Design review of a nanobody against Hfq

Target, the RNA-binding protein Hfq from Baumannia cicadellinicola subsp. Homalodisca coagulata: MAQGQSLQDIFLNVLRRERIQVSIYLFNGIKLQGHIESFDQFVIVLKNTISQMVYKHAVSTIVPSKFVSHYANNSSNYSNHSGDRN

Starting binder, a 119-residue nanobody: QWQLVESGGGLVQAGGSLRLSCTASGFTDRIHLMGWYRQTAGNEREWVAFIFSTGAAYYADSVKGRFTISRDNAKNTVYLQMNSLKPEDTAVYYCATISFSRRGGGDYWGQGTPVTVSS

Modelled complex:
Amino acid sequence: MAQGQSLQDIFLNVLRRERIQVSIYLFNGIKLQGHIESFDQFVIVLKNTISQMVYKHAVSTIVPSKFVSHYANNSSNYSNHSGDRN
Amino acid sequence: QWQLVESGGGLVQAGGSLRLSCTASGFTDRIHLMGWYRQTAGNEREWVAFIFSTGAAYYADSVKGRFTISRDNAKNTVYLQMNSLKPEDTAVYYCATISFSRRGGGDYWGQGTPVTVSS
């Protein structure tokens, strides 16, 4: 019997398994970067120099980072997110 | 009224090729991820491929080297080029995207486009 699977869970599991570096954008405007270490129904554990718990409720979007940070700051002028407001 | 509209499915002989397309419209937020899944009768949906707005593409092991996903960001359209098709690739192919919206994100599916690969 077929079981429904959340597309979100499949997507997150691909990012975790392939160790894809991602940017997680929060609704409060904070951008986090790292790779997905683990996740469950409510949270994502994001790993960079530390592990931090990110509540899925607070997430606006998750995208792979096109560049690993080449600069000592958290912003990238090459982000495709600048056009989403239209 | 969002839509995901798949096209390009049909009947093809083993070893043949098909190109599927999926166009997204009516989404209020930018679509960063689009992908393809497939389902045979009585089975779970199987992930096939994802592509991000950056062009980064990822494939299930069962299709690596045979399928290529691409996208046209200006048209919000994703394509799946399926080569060297096998009878095992017979399925209904669904276009999909996800959202992490504040009001409870969700999974968004197209209606599906059937692909039959005859031996």

The site on Hfq included a helical stretch from Leu7 to Glu18 and a segment from Lys56 to Lys66 containing a strand. All structures and binding outcomes here were computed, not measured. Residues are numbered sequentially along each chain, with no antibody scheme. Each variant was compared with the baseline, the best design at that point, beginning with the starting nanobody, which could not be placed reliably on Hfq.

1. The L33V and G105N variant was predicted to bind about as tightly as the baseline. It shortened a CDR1 side chain and added an amide in CDR3, but neither design had a dependable pose from which to read contacts. Neither substitution was kept.

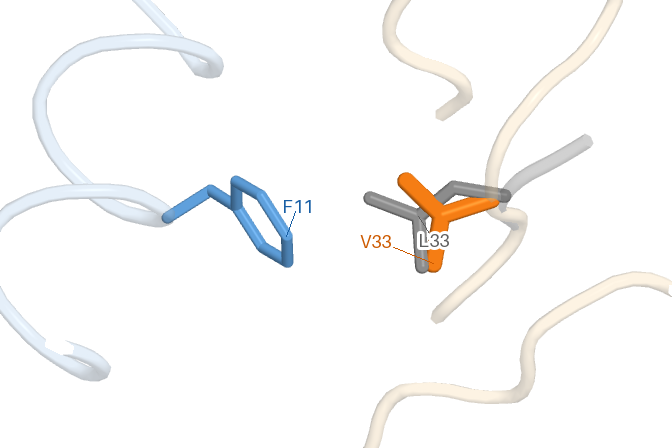
L33V near target Phe11, with the old binder laid onto the new pose, the old side chain gray, the new one orange and the target blue. The close-ups each come from a single predicted structure, whose polar contacts are dashed; the discussion ignores those that don't recur across predictions.

2. R30N with R102W versus the baseline: equivalent in predicted binding. Exchanging arginines in CDR1 and CDR3 for an amide and an aromatic ring left the placement uncertain, and the baseline stood.

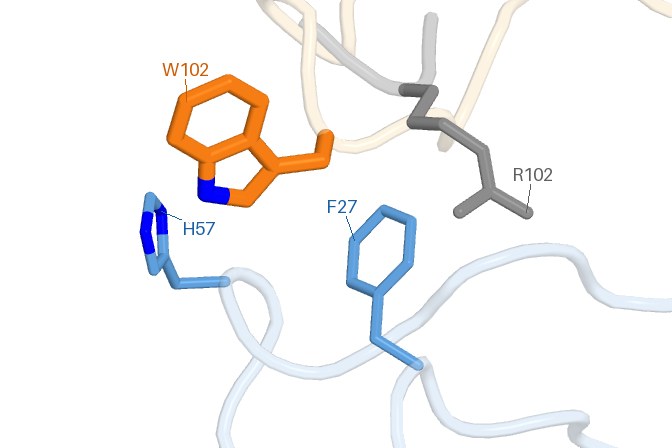
R102W with target Phe27 and His57.

3. The computed outcome of I98K with F100Q was a less stable complex. Two hydrophobic CDR3 residues became charged or polar, possibly removing useful nonpolar surface, though no reliable pose supported that inference. Both substitutions were dropped.

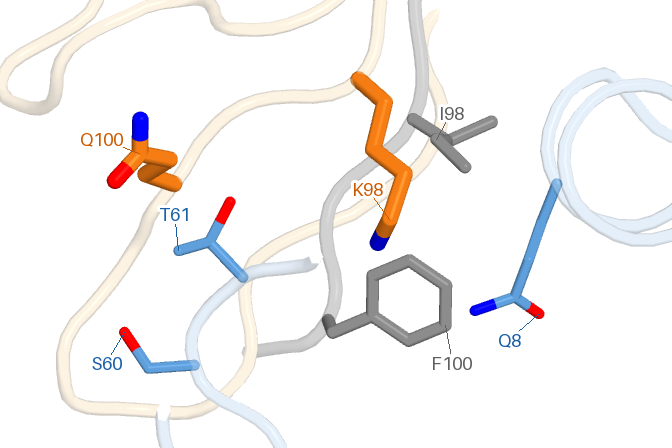
I98K and F100Q with target Gln8, Ser60 and Thr61, the old binder laid onto the new pose.

4. Set against the baseline, the L33V, I98V, S101G and G105N variant was predicted to bind tighter. A credible pose emerged: in CDR3, Val98 rested against target Leu7 and Gln8, and Gly101 hydrogen-bonded backbone to backbone with target Val59. Binder Asn105 grazed target Gln8 and Lys56, while Val33 had no consistent partner. Since L33V and G105N had made no difference as a pair, the gain probably required I98V, S101G or both. All four were carried forward.

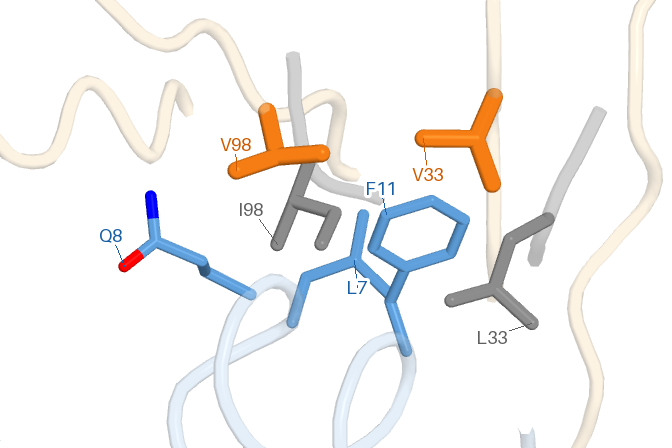
I98V and L33V with target Leu7, Gln8 and Phe11.

5. Once A56N and G101K were introduced, the modelled binder became neither tighter nor weaker. Asn56 in CDR2, like the alanine, found no lasting contact. The pose shifted, and the backbone of binder residue 101 paired with target Ser60 instead of Val59, suggesting that such bonding did not require glycine. The baseline was retained.

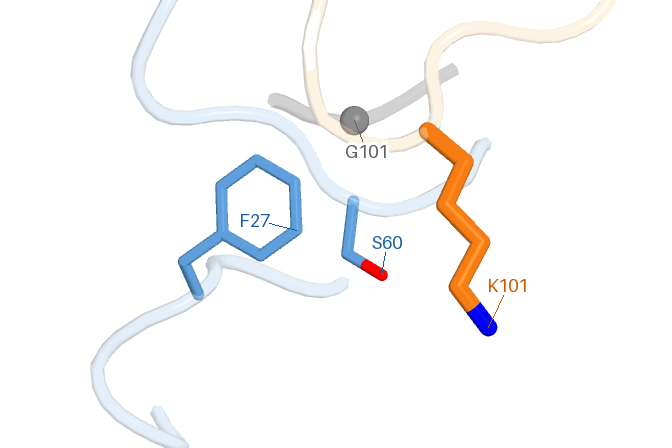
G101K with target Phe27 and Ser60, the old binder laid onto the new pose.

6. Variant G55I showed no real change in predicted affinity. The CDR2 isoleucine reached target Phe67 and Ser69, where glycine had made no steady contact, but binder His32 lost its hydrogen bond to target Thr61. Gains and losses may have cancelled, and Gly55 stayed.

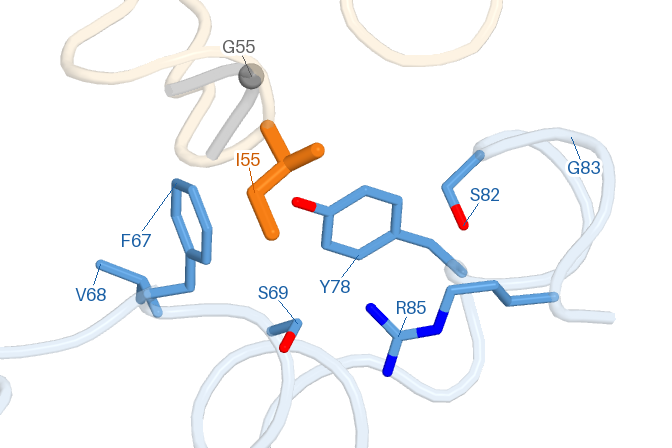
G55I with target residues including Phe67, Val68 and Ser69.

7. Taken alone, G35F was expected to make binding less tight than the baseline's. Binder Gly35 had only brushed target Leu7, and with phenylalanine there the nanobody no longer docked convincingly. The ring probably lacked room, and it was not kept.

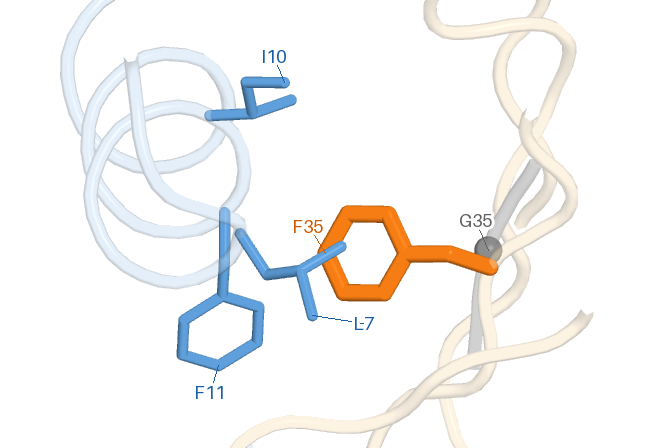
G35F with target Leu7, Ile10 and Phe11.

8. V98P versus the baseline: computed to be equivalent. In a shifted pose, binder Pro98 lay against target Phe11 instead of Leu7 and Gln8. Proline is compact and nonpolar like valine, which may have let it serve on the same helix. Val98 remained.

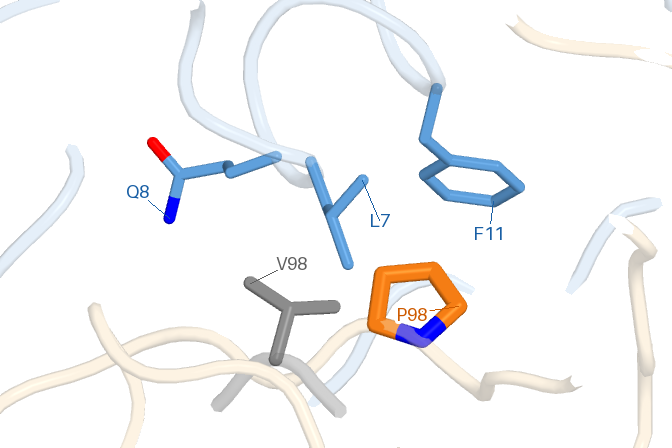
V98P with target Leu7, Gln8 and Phe11.

9. The predicted outcome of D29F with S99R was a far more stable complex. Local contacts did not explain it: before and after, CDR1 residue 29 had no steady partner and CDR3 residue 99 only skimmed target Gln8. Elsewhere, binder Phe52 gained packing with target Ile20, and binder Tyr58 packed against and hydrogen-bonded to target Glu18, while other contacts lapsed, including binder Phe100 with target Phe11. Neither substitution could be credited separately, and both entered the baseline.

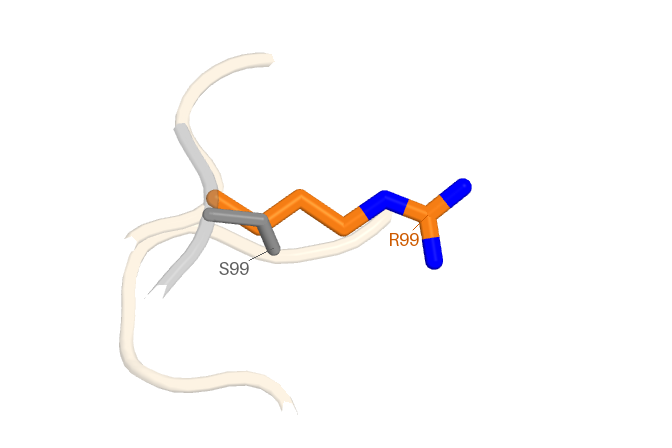
S99R, with no target residue close enough to be drawn.

10. Compared with that baseline, the A56R variant bound tighter in the model. Alanine had made no stable contact from this CDR2 position, whereas arginine just reached target Glu18. Attraction between opposite charges was a plausible cause, although so light a contact did not establish a salt bridge. Arg56 was carried forward.

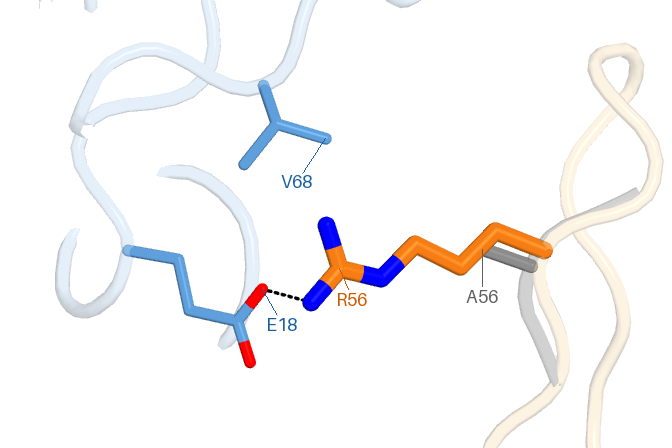
A56R with target Glu18 and Val68.

11. Once V98G was introduced, the nanobody became a far weaker predicted binder. Its Val98 had nestled against target Leu7, Gln8 and Phe11, but glycine scarcely reached Leu7 and Phe11. Removing the side chain probably left a gap against the helix and may have loosened CDR3. The substitution was discarded.

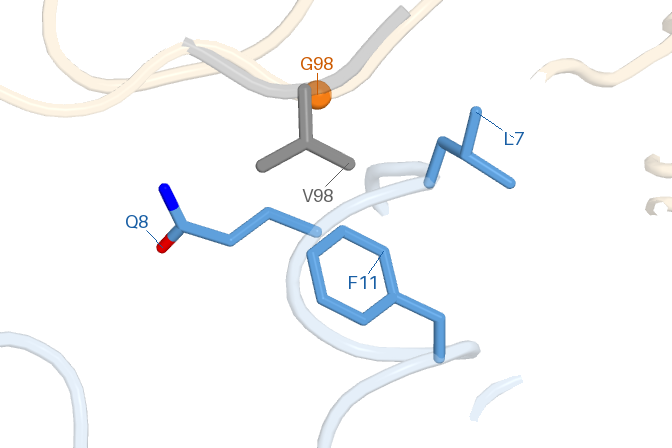
V98G with target Leu7, Gln8 and Phe11.

12. The variant combining R30S, R56S, V98G and R99S showed a large loss in computed affinity. The pose moved, binder Gly98 kept only a glancing contact with target Leu7, and binder residue 56 left target Glu18 to graze Pro64. Binder Ser99 gained a backbone hydrogen bond to target Gln8, while residue 30 remained unengaged. V98G alone had been very costly, so the other substitutions could not be judged. None was kept.

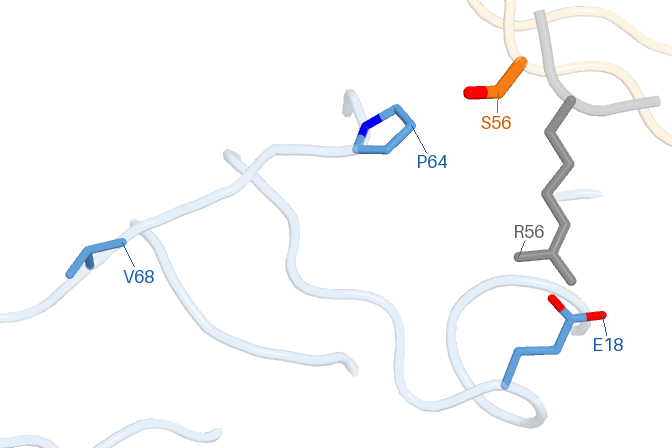
R56S with target Glu18, Pro64 and Val68.

13. Taken together, F100V and G106N were predicted to make binding far less tight than the baseline's. In CDR3, Phe100 had pressed against target Gln8, Val59 and Ile62; valine retained Val59 and Ile62 only. Binder Asn106 also lost glycine's faint contact with target Gln8. Valine may have been too short to span helix and strand, but its effect was not isolated. The baseline stood.

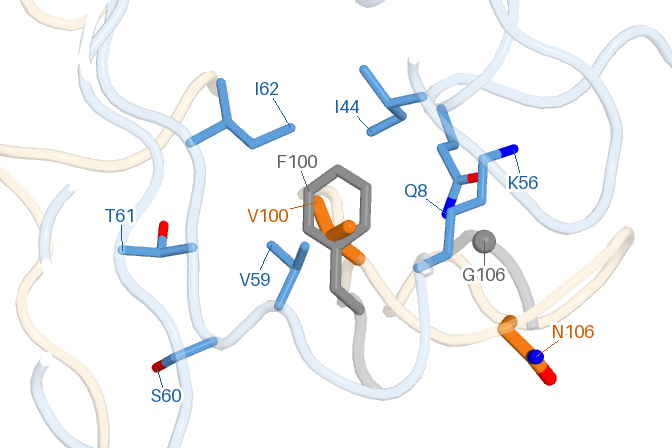
F100V and G106N with target residues including Gln8, Val59 and Ile62.

14. F50W with F100W versus the baseline: much weaker in the prediction. Binder Trp100 touched more of the target, including Phe11, Leu12 and Ile44. In CDR2, however, Phe50 had covered target Leu7, Ile10, Phe11 and Val14, and Trp50 held only Leu7. Framework Tyr37 also lost its hydrogen bonds to the target backbone at Gln5 and Leu7. One or both larger rings may have spoiled the fit along the helix, and neither was adopted.

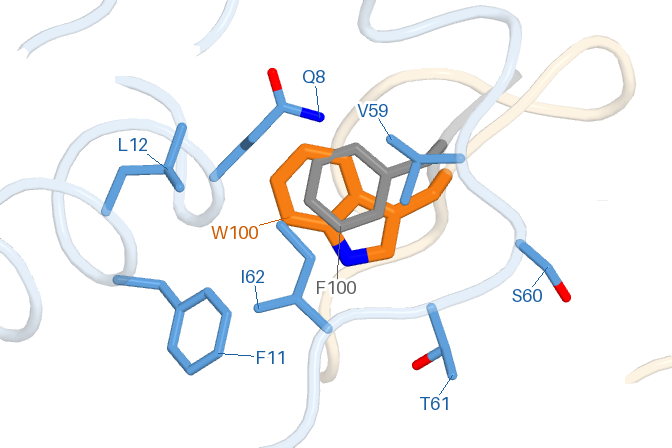
F100W with target residues including Gln8, Phe11, Leu12 and Ile62.

15. The modelled outcome of F52I was a complex of about unchanged stability. The CDR2 isoleucine preserved packing with target Phe11 and Pro64 but gave up Leu15 and Ile20. The ring thus appeared dispensable, though new contacts such as binder Ile31 with target Thr61 may have compensated. Phe52 stayed.

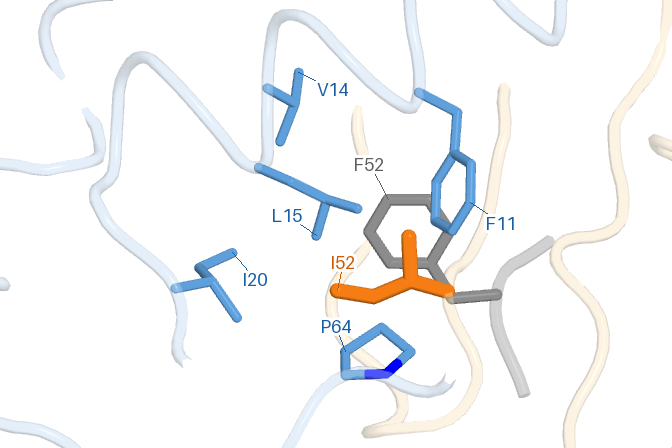
F52I with target Phe11, Val14, Leu15, Ile20 and Pro64.

16. The G101Q variant and the baseline were predicted to bind about the same. Binder Gly101, by then bonded to the backbone of target Lys56, gave way to a glutamine lying against target Phe27. Together with variant 5, this suggested a position tolerant of long polar side chains. Gly101 was retained.

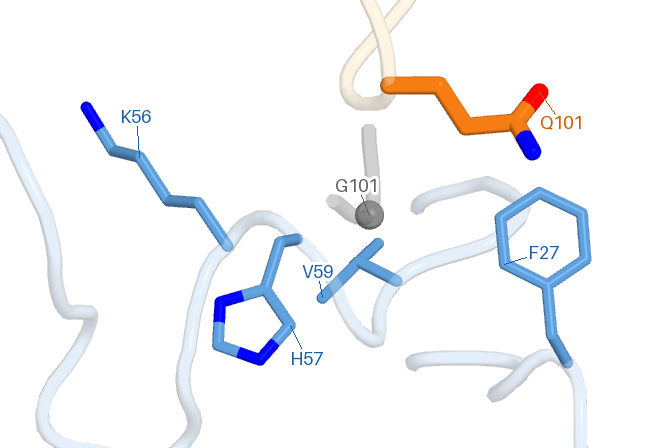
G101Q with target Phe27, Lys56, His57 and Val59.

17. Once V98P was introduced into this later baseline, computed binding became neither tighter nor weaker. Binder Pro98 still sat against target Leu7 and Gln8, though no longer Phe11. It apparently supplied the nonpolar bulk that glycine had lacked, but it was not carried forward.

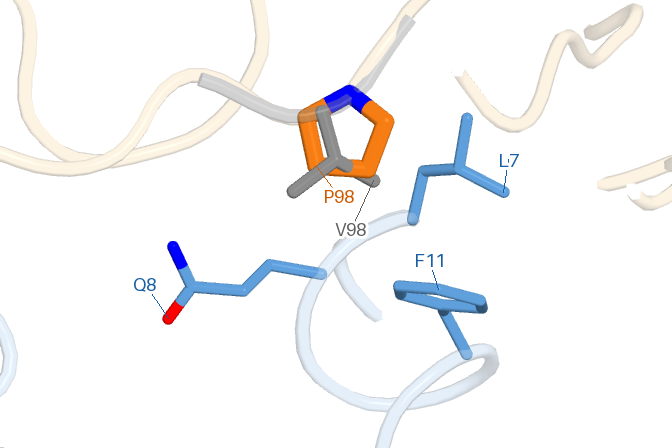
V98P with target Leu7, Gln8 and Phe11.

The best design was variant 10, carrying D29F, L33V, A56R, I98V, S99R, S101G and G105N. It had a confidently modelled interface and was predicted to bind far better than the starting nanobody.

Final sequence: QWQLVESGGGLVQAGGSLRLSCTASGFTFRIHVMGWYRQTAGNEREWVAFIFSTGRAYYADSVKGRFTISRDNAKNTVYLQMNSLKPEDTAVYYCATVRFGRRGNGDYWGQGTPVTVSS

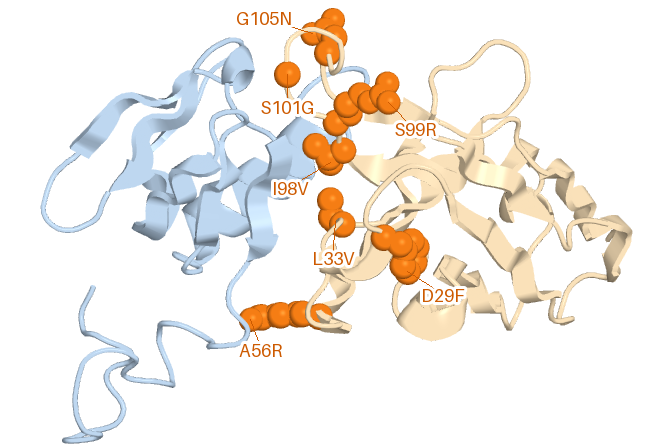
The whole final complex, with Hfq pale blue, the binder pale orange and side chains that differ from the start as orange spheres.

The predictions favored a closely fitted hydrophobic surface over Hfq Leu7, Ile10, Phe11 and Val14, supplied by binder Val33, Trp47, Phe50, Phe52 and Val98, with Phe100 reaching across to target Val59 and Ile62. Binder Tyr37, Glu44 and Asp107 hydrogen-bonded to the target backbone around the start of the helix, though they were never varied. Near target Glu18, the preferred design offered a hydrogen bond from Tyr58 and a positive charge from Arg56.

On the binder, the predictions favored a compact nonpolar residue at 98, either valine or proline, and keeping phenylalanine at 50 and 100. Position 52 accepted phenylalanine or isoleucine, 101 was permissive, and Phe29 with Arg99 helped as a pair for unclear reasons. They argued against glycine at 98 and a bulky ring at 35, and against every variant that replaced Phe50 or Phe100, although those replacements were only tested alongside other substitutions.